Mutating an antibody Fv against a DRBM domain-containing protein

The target is a DRBM domain-containing protein from Agaricomycetes: MSQPSGYKMELNNYLQIRFRSTASLSWVYERVGPDHALQWTAIAYINNIEYGRGTNSQKGAAAEIAAYQTLVALSTSTS

The starting Fv, with heavy (HC) and light (LC) chains each numbered sequentially: VH: EVKLEESGAELVRPGASVTLSCAASGYTSTNYVVHWVKQPPVGGLEWIGTLFANLGFSAYNQNFKGRATLTADKSSSTAYMELRSLTSEDSAVYYCTRVELFRDSSGYYPSLIYWGQGTSVTVSS VL: DIQMTQSPSSLSASLGGKVTITCQSSQDIGSSVGWYQHKPGKGPRLLIHYTSRLLPDIPSRFSGSGSGRDYSFSISNLEPEDTATYYCLQNYNETPTFGAGTKLELK

Predicted structure:
């Protein structure tokens, strides 16, 4: 099943449009689990505060989950 | 108190389109994230797509891509879903739900607190 | 996609009693599970989110627990108004998914 979510791209776009910079955004990627069941955890930080986190067997999918959560946080916290 | 009010029941023919609405009230922010979900008569709930209203961005389940369009009118705090090329398989109850954020000492966590009452769509030949 | 396997599919219980419903996810979902009450003609009502956190105005006789892939939901001191269908939902990733539901009836 293909799902080109683009949440990481939309997160960058949102920050560029709203703040004219993505400097507030930083990423941490961690490998977890045994080799035969390796998982990736992606963590997105806005000004050093965790906004999103995702775990998946695919690094890109983990990042998409983290970006999704970050976009939700940014969308609902702005008035 | 926040409420989501969905549009009324629809009886339509195969091949037609329908536009469902989800109006939020009691909420002052126009910045929200809305999921649309299908509940068929038999079977589990199925995610259709997600609207990020303040970003002008929508994401879709591939099963509905090309047939569904999610939009919003920020001035009326109303989200819309257009579903095209309807078949009998589209007969279902359709819900909207808003993603809300809660915060405590462990950080932010999203939650689907507010749900519409559902819109019944019946596609009959 | 993340599957949510909910059991049992139905329960019959006495007023004042206790019931427990379980959900198992197909992967670790970081405690991002909600429990919903659904009555005919109404939208789902969120009772508990993030595994064990009650929403405001939800009585403490509702409870939830679990971690990783295994989650439980319990209702104690059953009351007539608890007759409903109950669902677990994962809201961990961008594609929320539900358990098949548990229909609860009181004698």
């Amino acid at each position: 099943m293909s799902q080109p979510s683009g949440y990481k791209m939309e997160l960058n776009n949102y920050l560029q449009i709203r703040f004219r910079s993505t400097a507030s955004l930083s990423w941490v990627y961690e490998r977890v689990g045994p080799d035969h069941a390796l998982q990736w955890t992606a963590i997105a930080y806005i000004n050093n505060i965790e906004y999103g986190r995702g775990t998946n067997s695919q690094k890109g999918a983990a990042a998409e989950i983290a970006a999704y959560q970050t976009l939700v946080a940014l969308s609902t916290s702005t008035s | 108190e926040v409420k989501l009010e969905e549009s009324g029941a629809e009886l339509v023919r195969p091949g037609a389109s329908v536009t469902l609405s989800c109006a939020a009230s009691g909420y002052t922010s126009t910045n929200y994230v809305v999921h649309w979900v299908k509940q068929p008569p038999v079977g589990g709930l199925e995610w259709i797509g997600t609207l990020f209203a303040n970003l002008g961005f929508s994401a879709y389940n591939q099963n509905f891509k090309g047939r569904a369009t999610l939009t919003a009118d920020k001035s009326s705090s109303t989200a819309y879903m257009e579903l095209r090329s309807l078949t009998s398989e589209d007969s279902a109850v359709y819900y909207c739900t808003r993603v809300e954020l809660f915060r405590d000492s462990s950080g932010y966590y999203p939650s689907l607190i507010y749900w519409g009452q559902g819109t019944s769509v019946t596609v009959s030949s | 996609d993340i599957q949510m396997t909910q059991s049992p599919s139905s329960l019959s219980a006495s007023l004042g009693g206790k019931v427990t419903i379980t959900c198992q996810s197909s992967q670790d979902i970081g405690s991002s599970v909600g429990w919903y009450q659904h009555k005919p003609g109404k939208g789902p009502r969120l009772l508990i989110h993030y595994t064990s956190r009650l929403l405001p105005d939800i009585p403490s006789r509702f409870s939830g627990s679990g971690s990783g892939r295994d989650y439980s939901f319990s209702i104690s001191n059953l009351e007539p108004e608890d007759t409903a269908t109950y669902y677990c939902l994962q809201n961990y990733n961008e594609t929320p998914t539900f358990g098949a539901g548990t229909k609860l009836e009181l004698k």

All structures here are computer models, and every effect on binding is predicted from them rather than measured.

1. We begin with HC N54->A in CDR-H2 and LC S32->I in CDR-L1. HC N54 grazes target S75, while LC S32 has no steady contact. The binder with both mutations is predicted to outbind the starting design and becomes the parent sequence. HC A54 makes no lasting contact, LC I32 brushes target Q69, and LC N91 gains a hydrogen bond to target Y68. That bond may help, though neither mutation can be credited alone.

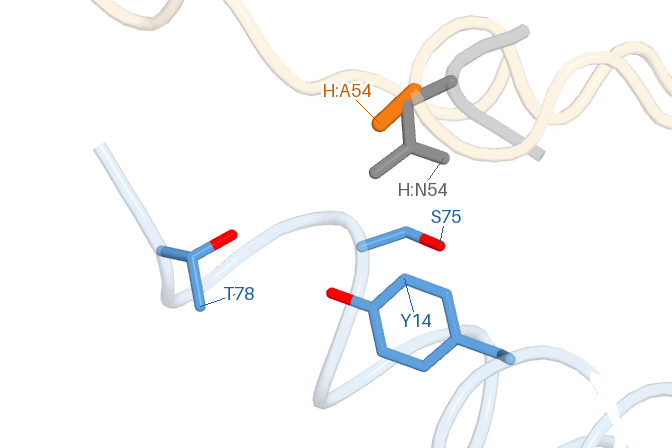
HC N54->A near target Y14, S75 and T78, with the old side chain gray, the new one orange and target residues blue. Dashes in these pictures mark polar contacts in a single prediction; the text follows the consensus of the predictions, so the two can differ.

2. HC V33->H changes a CDR-H1 residue lightly touching target S75 and T76, and HC Y108->M replaces a CDR-H3 ring resting on target Y51 and A73. When these enter the parent sequence, predicted binding declines, so both are dropped. HC H33 hydrogen-bonds to target S75 and packs against T76, but HC M108 keeps only target Y51, and HC F52 loses target V72. The lost hydrophobic packing may outweigh the new bond.

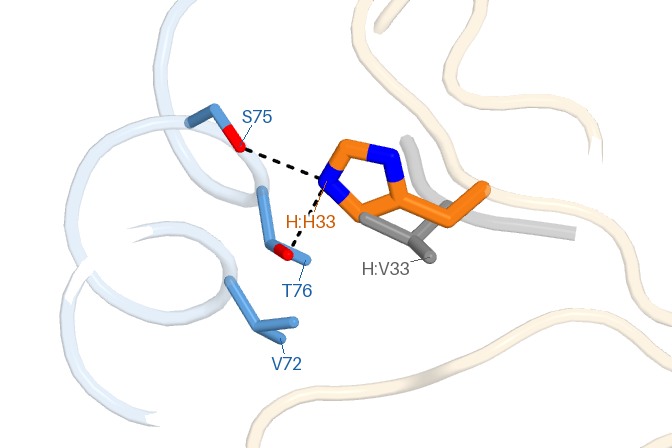
HC V33->H with target V72, S75 and T76.

3. LC Y92->F and LC N93->R alter CDR-L3, where both old residues lean on target I65. LC Y92 also hydrogen-bonds to the target's T55 backbone and, through its own backbone, to target Q69. After these mutations, the binder shows a loss in predicted affinity, and the parent sequence stays. The pose shifts, LC F92 keeps only target I65, and LC R93 has no stable contact. Removing the tyrosine hydroxyl plausibly costs an anchor, though the arginine may share the blame.

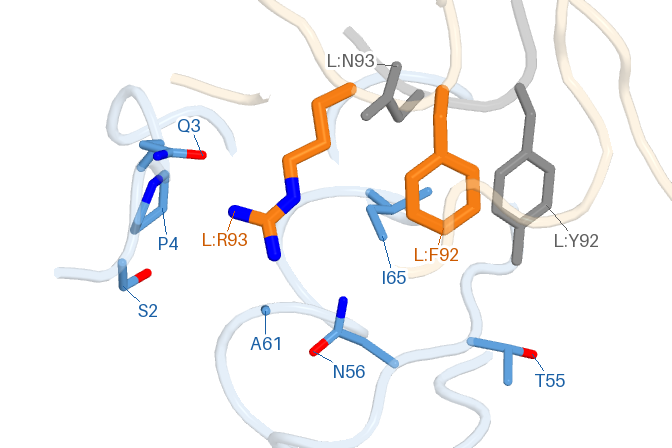
LC Y92->F and LC N93->R near target T55, N56, A61 and I65.

4. HC L112->M changes a CDR-H3 residue with no steady target contact. This variant is predicted to outbind the parent sequence by a wide margin and replaces it. HC M112 makes no steady contact either, but CDR-H1 engages: HC N31 hydrogen-bonds to target Y14, HC Y32 forms a backbone-to-backbone hydrogen bond with target S75, and HC V33 packs on that serine. The flexible methionine may act indirectly, letting the loops settle differently.

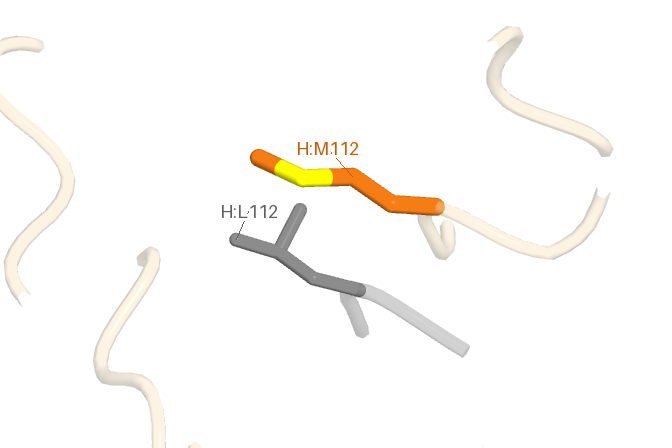
HC L112->M, with no target residue close enough to draw.

5. HC F52->Y adds a hydroxyl to a CDR-H2 ring lying against target Y7, L71 and V72. Alongside it, HC Y108->M replaces the ring on target I49 and Y51. With this pair, predicted binding declines sharply, and we keep the parent sequence. The model finds no reliable pose. Since HC M108 still allowed one in variant 2, suspicion falls on burying a hydroxyl in a hydrophobic patch.

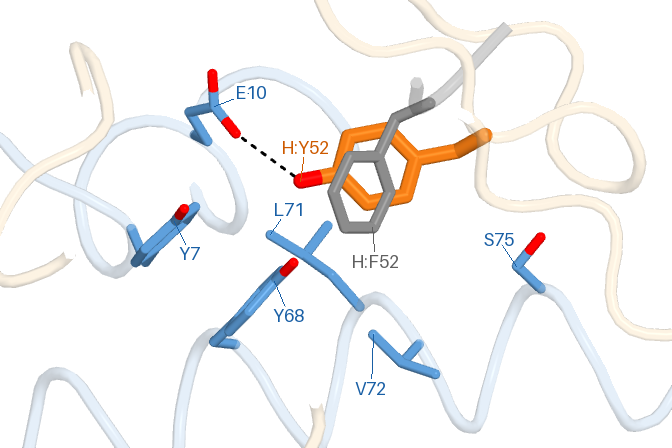
HC F52->Y among target Y7, Y68, L71 and V72.

6. HC L55->N replaces a CDR-H2 leucine touching target N13, Y14 and L71. LC E94->F replaces a CDR-L3 glutamate that hydrogen-bonds to target S5 and packs on Y7 and Y68. Afterward, predicted affinity is about level with the parent sequence, which stays. HC N55 only skims target E10, while LC F94 meets target Y7, E64 and Y68. Both changes may be tolerated, or their effects may cancel.

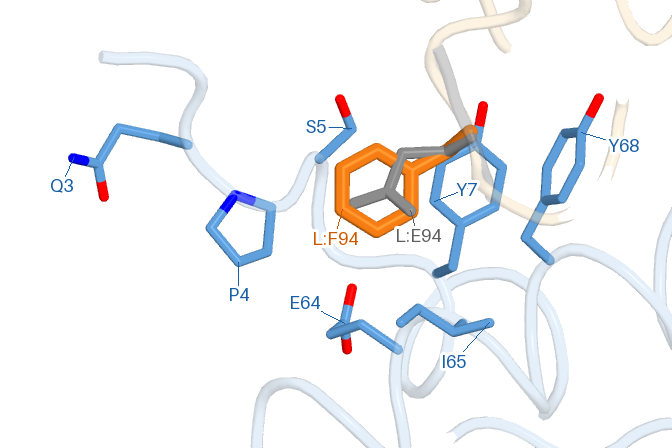
LC E94->F near target S5, Y7, E64 and Y68.

7. HC Y108->A removes the ring on target I49 and Y51, while LC E94->Y replaces the glutamate beside target S5, Y7 and Y68. The binder is predicted to underperform the parent sequence badly and is set aside. LC Y94 packs broadly, but HC A108 hardly reaches target Y51, and the pose moves, costing CDR-H1 contacts. A ring at LC 94 was compatible with parity in variant 6, so the alanine is the likelier culprit.

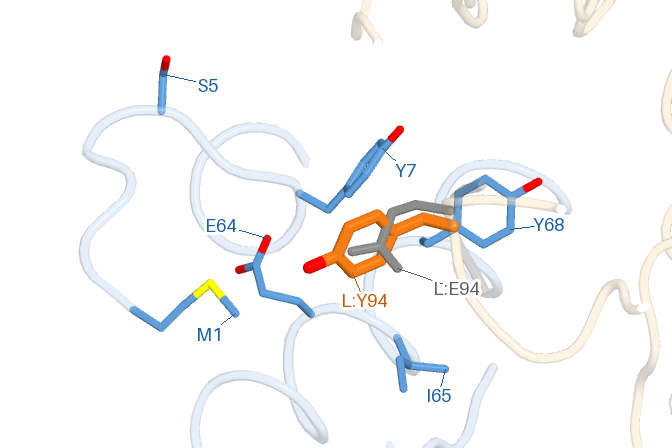
LC E94->Y near target Y7, E64, I65 and Y68.

8. HC Y32->R changes the residue whose backbone pairs with that of target S75. When it is introduced, predicted binding holds roughly steady, and the parent sequence remains. HC R32 just grazes target S75, and hydrogen bonds to target Y14 and S5 disappear elsewhere. The contacts don't explain why these losses cost so little.

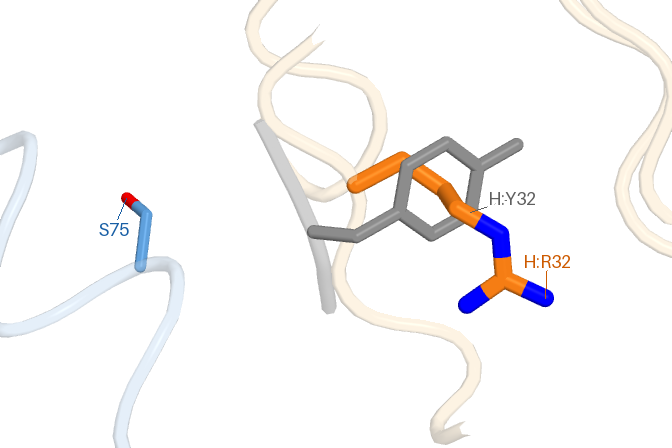
HC Y32->R beside target S75.

9. HC N31->T replaces an asparagine that hydrogen-bonds to target Y14 and packs on S75, and LC N93->I replaces one resting on target I65. After both, the binder loses predicted affinity, so neither is kept. In a shifted pose, HC T31 bonds to target T76 instead, and LC I93 touches target A61 and I65. Threonine may be too short to reach target Y14, though its effect isn't isolated.

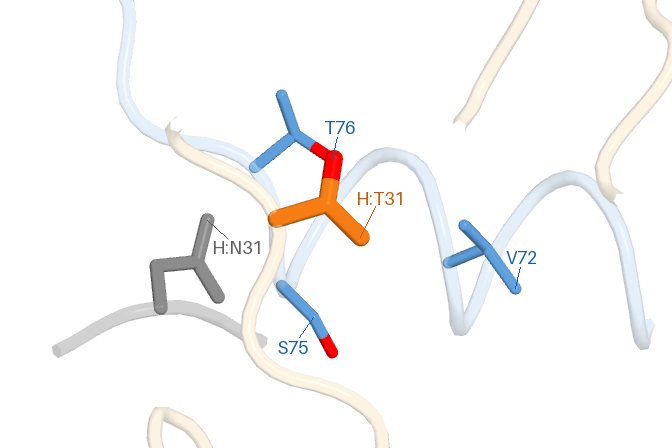
HC N31->T near target V72, S75 and T76, with the old binder laid onto the new pose.

10. HC T30->D and HC N31->D add two negative charges to CDR-H1. HC T30 has no steady contact, while HC N31 meets target Y14 and S75. This variant is predicted to outbind the parent sequence and takes its place. HC D31 keeps those contacts, adds packing on target Y14 and forms a salt bridge with target R18. HC D30 stays free. Acidic residues plausibly suit the neighborhood of that arginine.

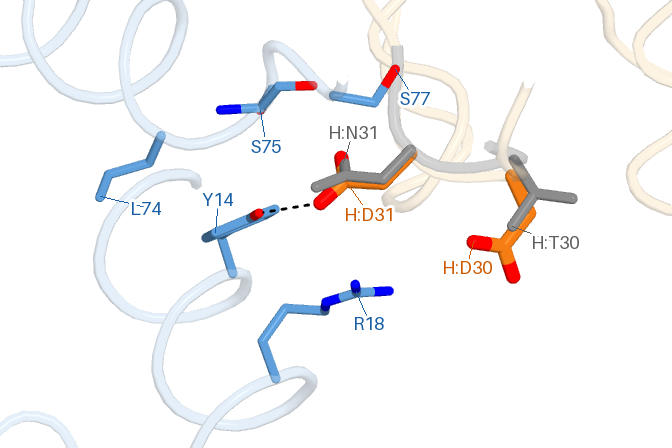
HC T30->D and HC N31->D near target Y14, R18 and S75.

11. LC P96->I replaces a CDR-L3 proline that just brushes target Y68. With it, predicted binding drops steeply, and the parent sequence stands. LC I96 has no steady contact, the pose shifts, and HC Y32 and V33 lose their hold on target S75. The proline's rigid ring probably shapes the loop in a way the wider interface depends on.

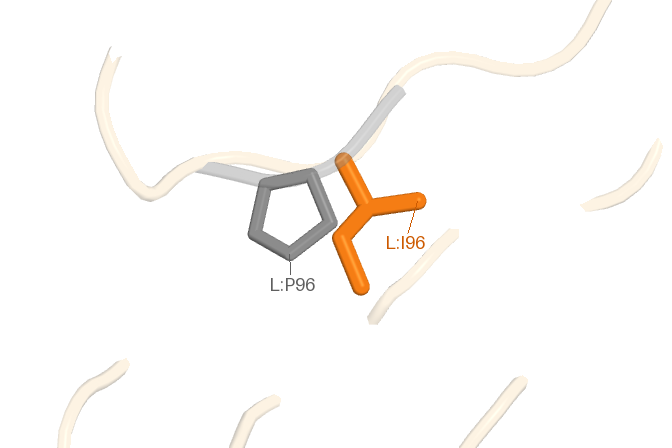
LC P96->I, with the old binder laid onto the new pose and no target residue close enough to draw.

12. HC Y32->K changes the backbone partner of target S75, and HC L55->P replaces the leucine spanning target E10, N13, Y14 and L71. The result is a large loss in predicted affinity, and both are discarded. HC K32 skims target S75, HC P55 keeps only target Y14, and HC D31 loses target Y14 and R18. Variants with HC R32 or N55 held level, so proline may be distorting CDR-H2.

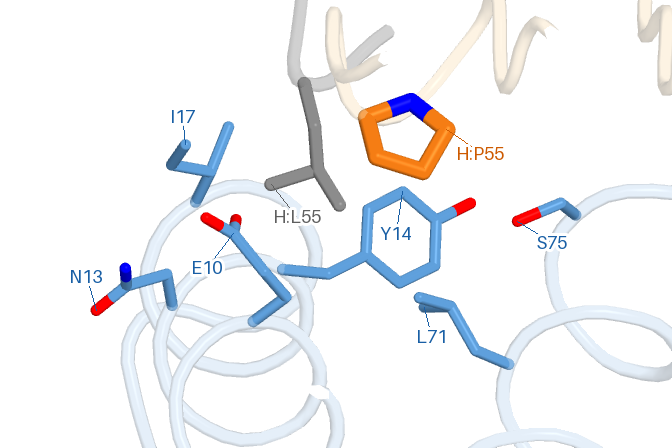
HC L55->P near target E10, N13, Y14 and L71.

13. HC A59->P changes a CDR-H2 residue glancing off target S5 and Y7, and HC L101->P changes a CDR-H3 residue on target A73 and T76. This binder is predicted to underperform the parent sequence and is dropped. HC P59 packs on target Y7 and HC P101 adds target V72, yet HC Y32 and V33 lose their grip on target S75. Stiffer loops may gain locally while fitting less well overall.

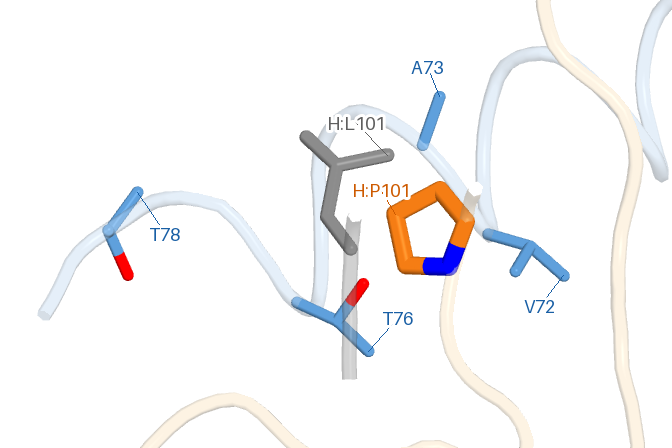
HC L101->P near target V72, A73 and T76.

14. HC F52->H replaces the ring against target Y7, Y68, L71 and V72, and HC Y108->N replaces the one on target I49 and Y51. When both are introduced, predicted binding falls heavily, so the parent sequence stays. No trustworthy pose emerges. Smaller, more polar side chains probably suit these hydrophobic surfaces poorly, though the two effects can't be separated.

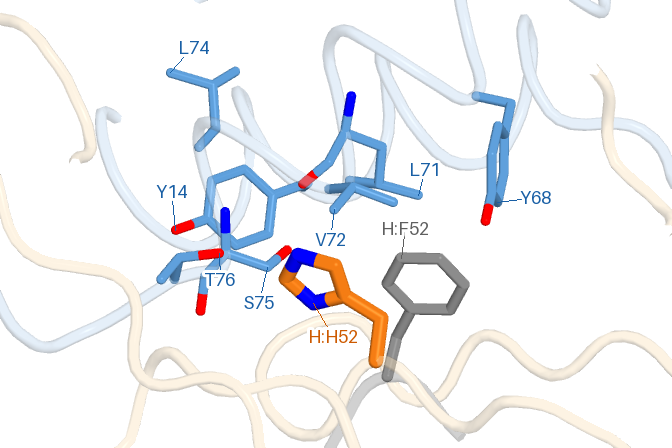
HC F52->H near target Y68, L71 and V72, with the variant laid onto the parent sequence's pose.

15. HC D31->N removes the charge from the residue that contacts target Y14 and S75 and pairs with target R18. After this mutation, predicted affinity is about on par with the parent sequence, which is retained. HC N31 keeps target Y14 and S75 and trades the salt bridge for a hydrogen bond to the target's L74 backbone. The bridge thus looks replaceable, and HC D30 may have contributed to variant 10's gain.

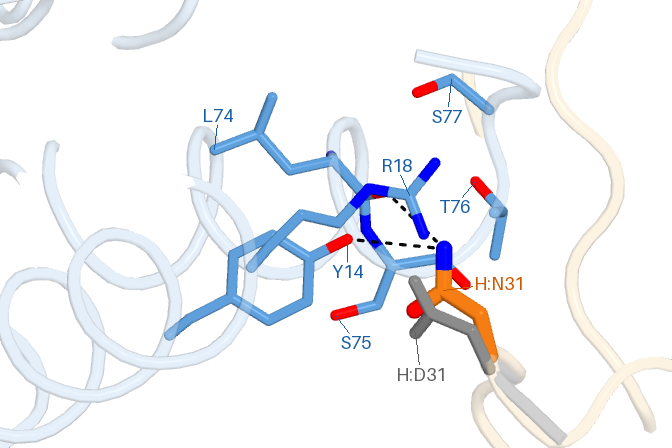
HC D31->N near target Y14, R18, L74 and S75.

16. HC F52->N removes the ring against target Y7, Y68, L71 and V72, while LC E94->K reverses the charge beside target Y7 and Y68. The binder is predicted to fall far short of the parent sequence and is not kept. The model cannot place it with confidence. Losing the hydrophobic ring is a likely cause, but the lysine could contribute too.

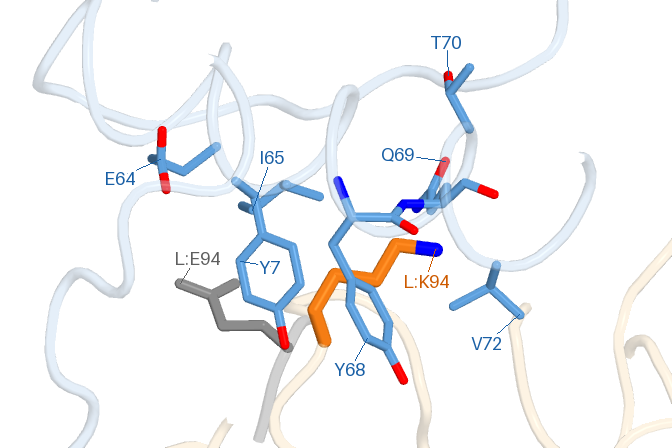
LC E94->K near target Y7, E64, I65 and Y68, with the variant laid onto the parent sequence's pose.

The best design overall is variant 10, carrying HC T30->D, N31->D, N54->A and L112->M plus LC S32->I. It has a confidently modelled interface and is predicted to bind far better than the start.

Its sequence is: VH: EVKLEESGAELVRPGASVTLSCAASGYTSDDYVVHWVKQPPVGGLEWIGTLFAALGFSAYNQNFKGRATLTADKSSSTAYMELRSLTSEDSAVYYCTRVELFRDSSGYYPSMIYWGQGTSVTVSS VL: DIQMTQSPSSLSASLGGKVTITCQSSQDIGSIVGWYQHKPGKGPRLLIHYTSRLLPDIPSRFSGSGSGRDYSFSISNLEPEDTATYYCLQNYNETPTFGAGTKLELK

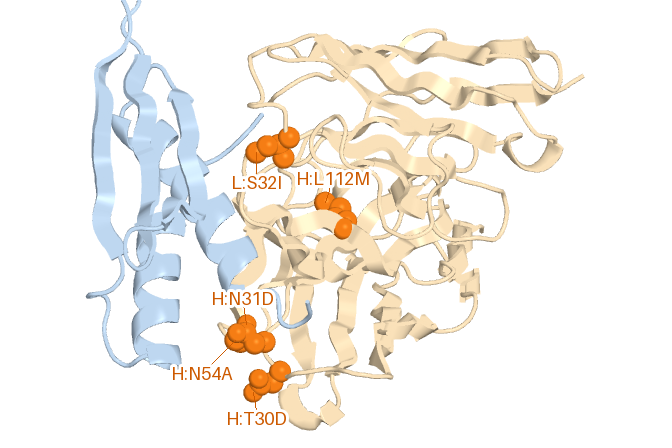
The final complex, with the target pale blue, the binder pale orange and side chains that differ from the start as orange spheres.

So what does this target want? The predictions favor phenylalanine at HC 52, against the helical patch of target Y7, Y68, L71 and V72, and tyrosine at HC 108, against strand residues I49 and Y51 of the target. Every variant changing either fared worse, though always with a second mutation present. Hydrophobic HC F57, V99, L101 and P110 extend the packing.

Around this core, the models favor aspartate or asparagine at HC 31 to hydrogen-bond with target Y14, aspartate beside it at HC 30, and LC Y92 and N93 over target I65, with the tyrosine reaching the target's T55 backbone. HC 32 and LC 94 appear more forgiving. Residues with little or no target contact matter too, with HC M112 and LC P96 each clearly preferred over the alternative tried. The predictions argue against added polarity at HC 52, small side chains at HC 108 and new prolines in the heavy-chain loops.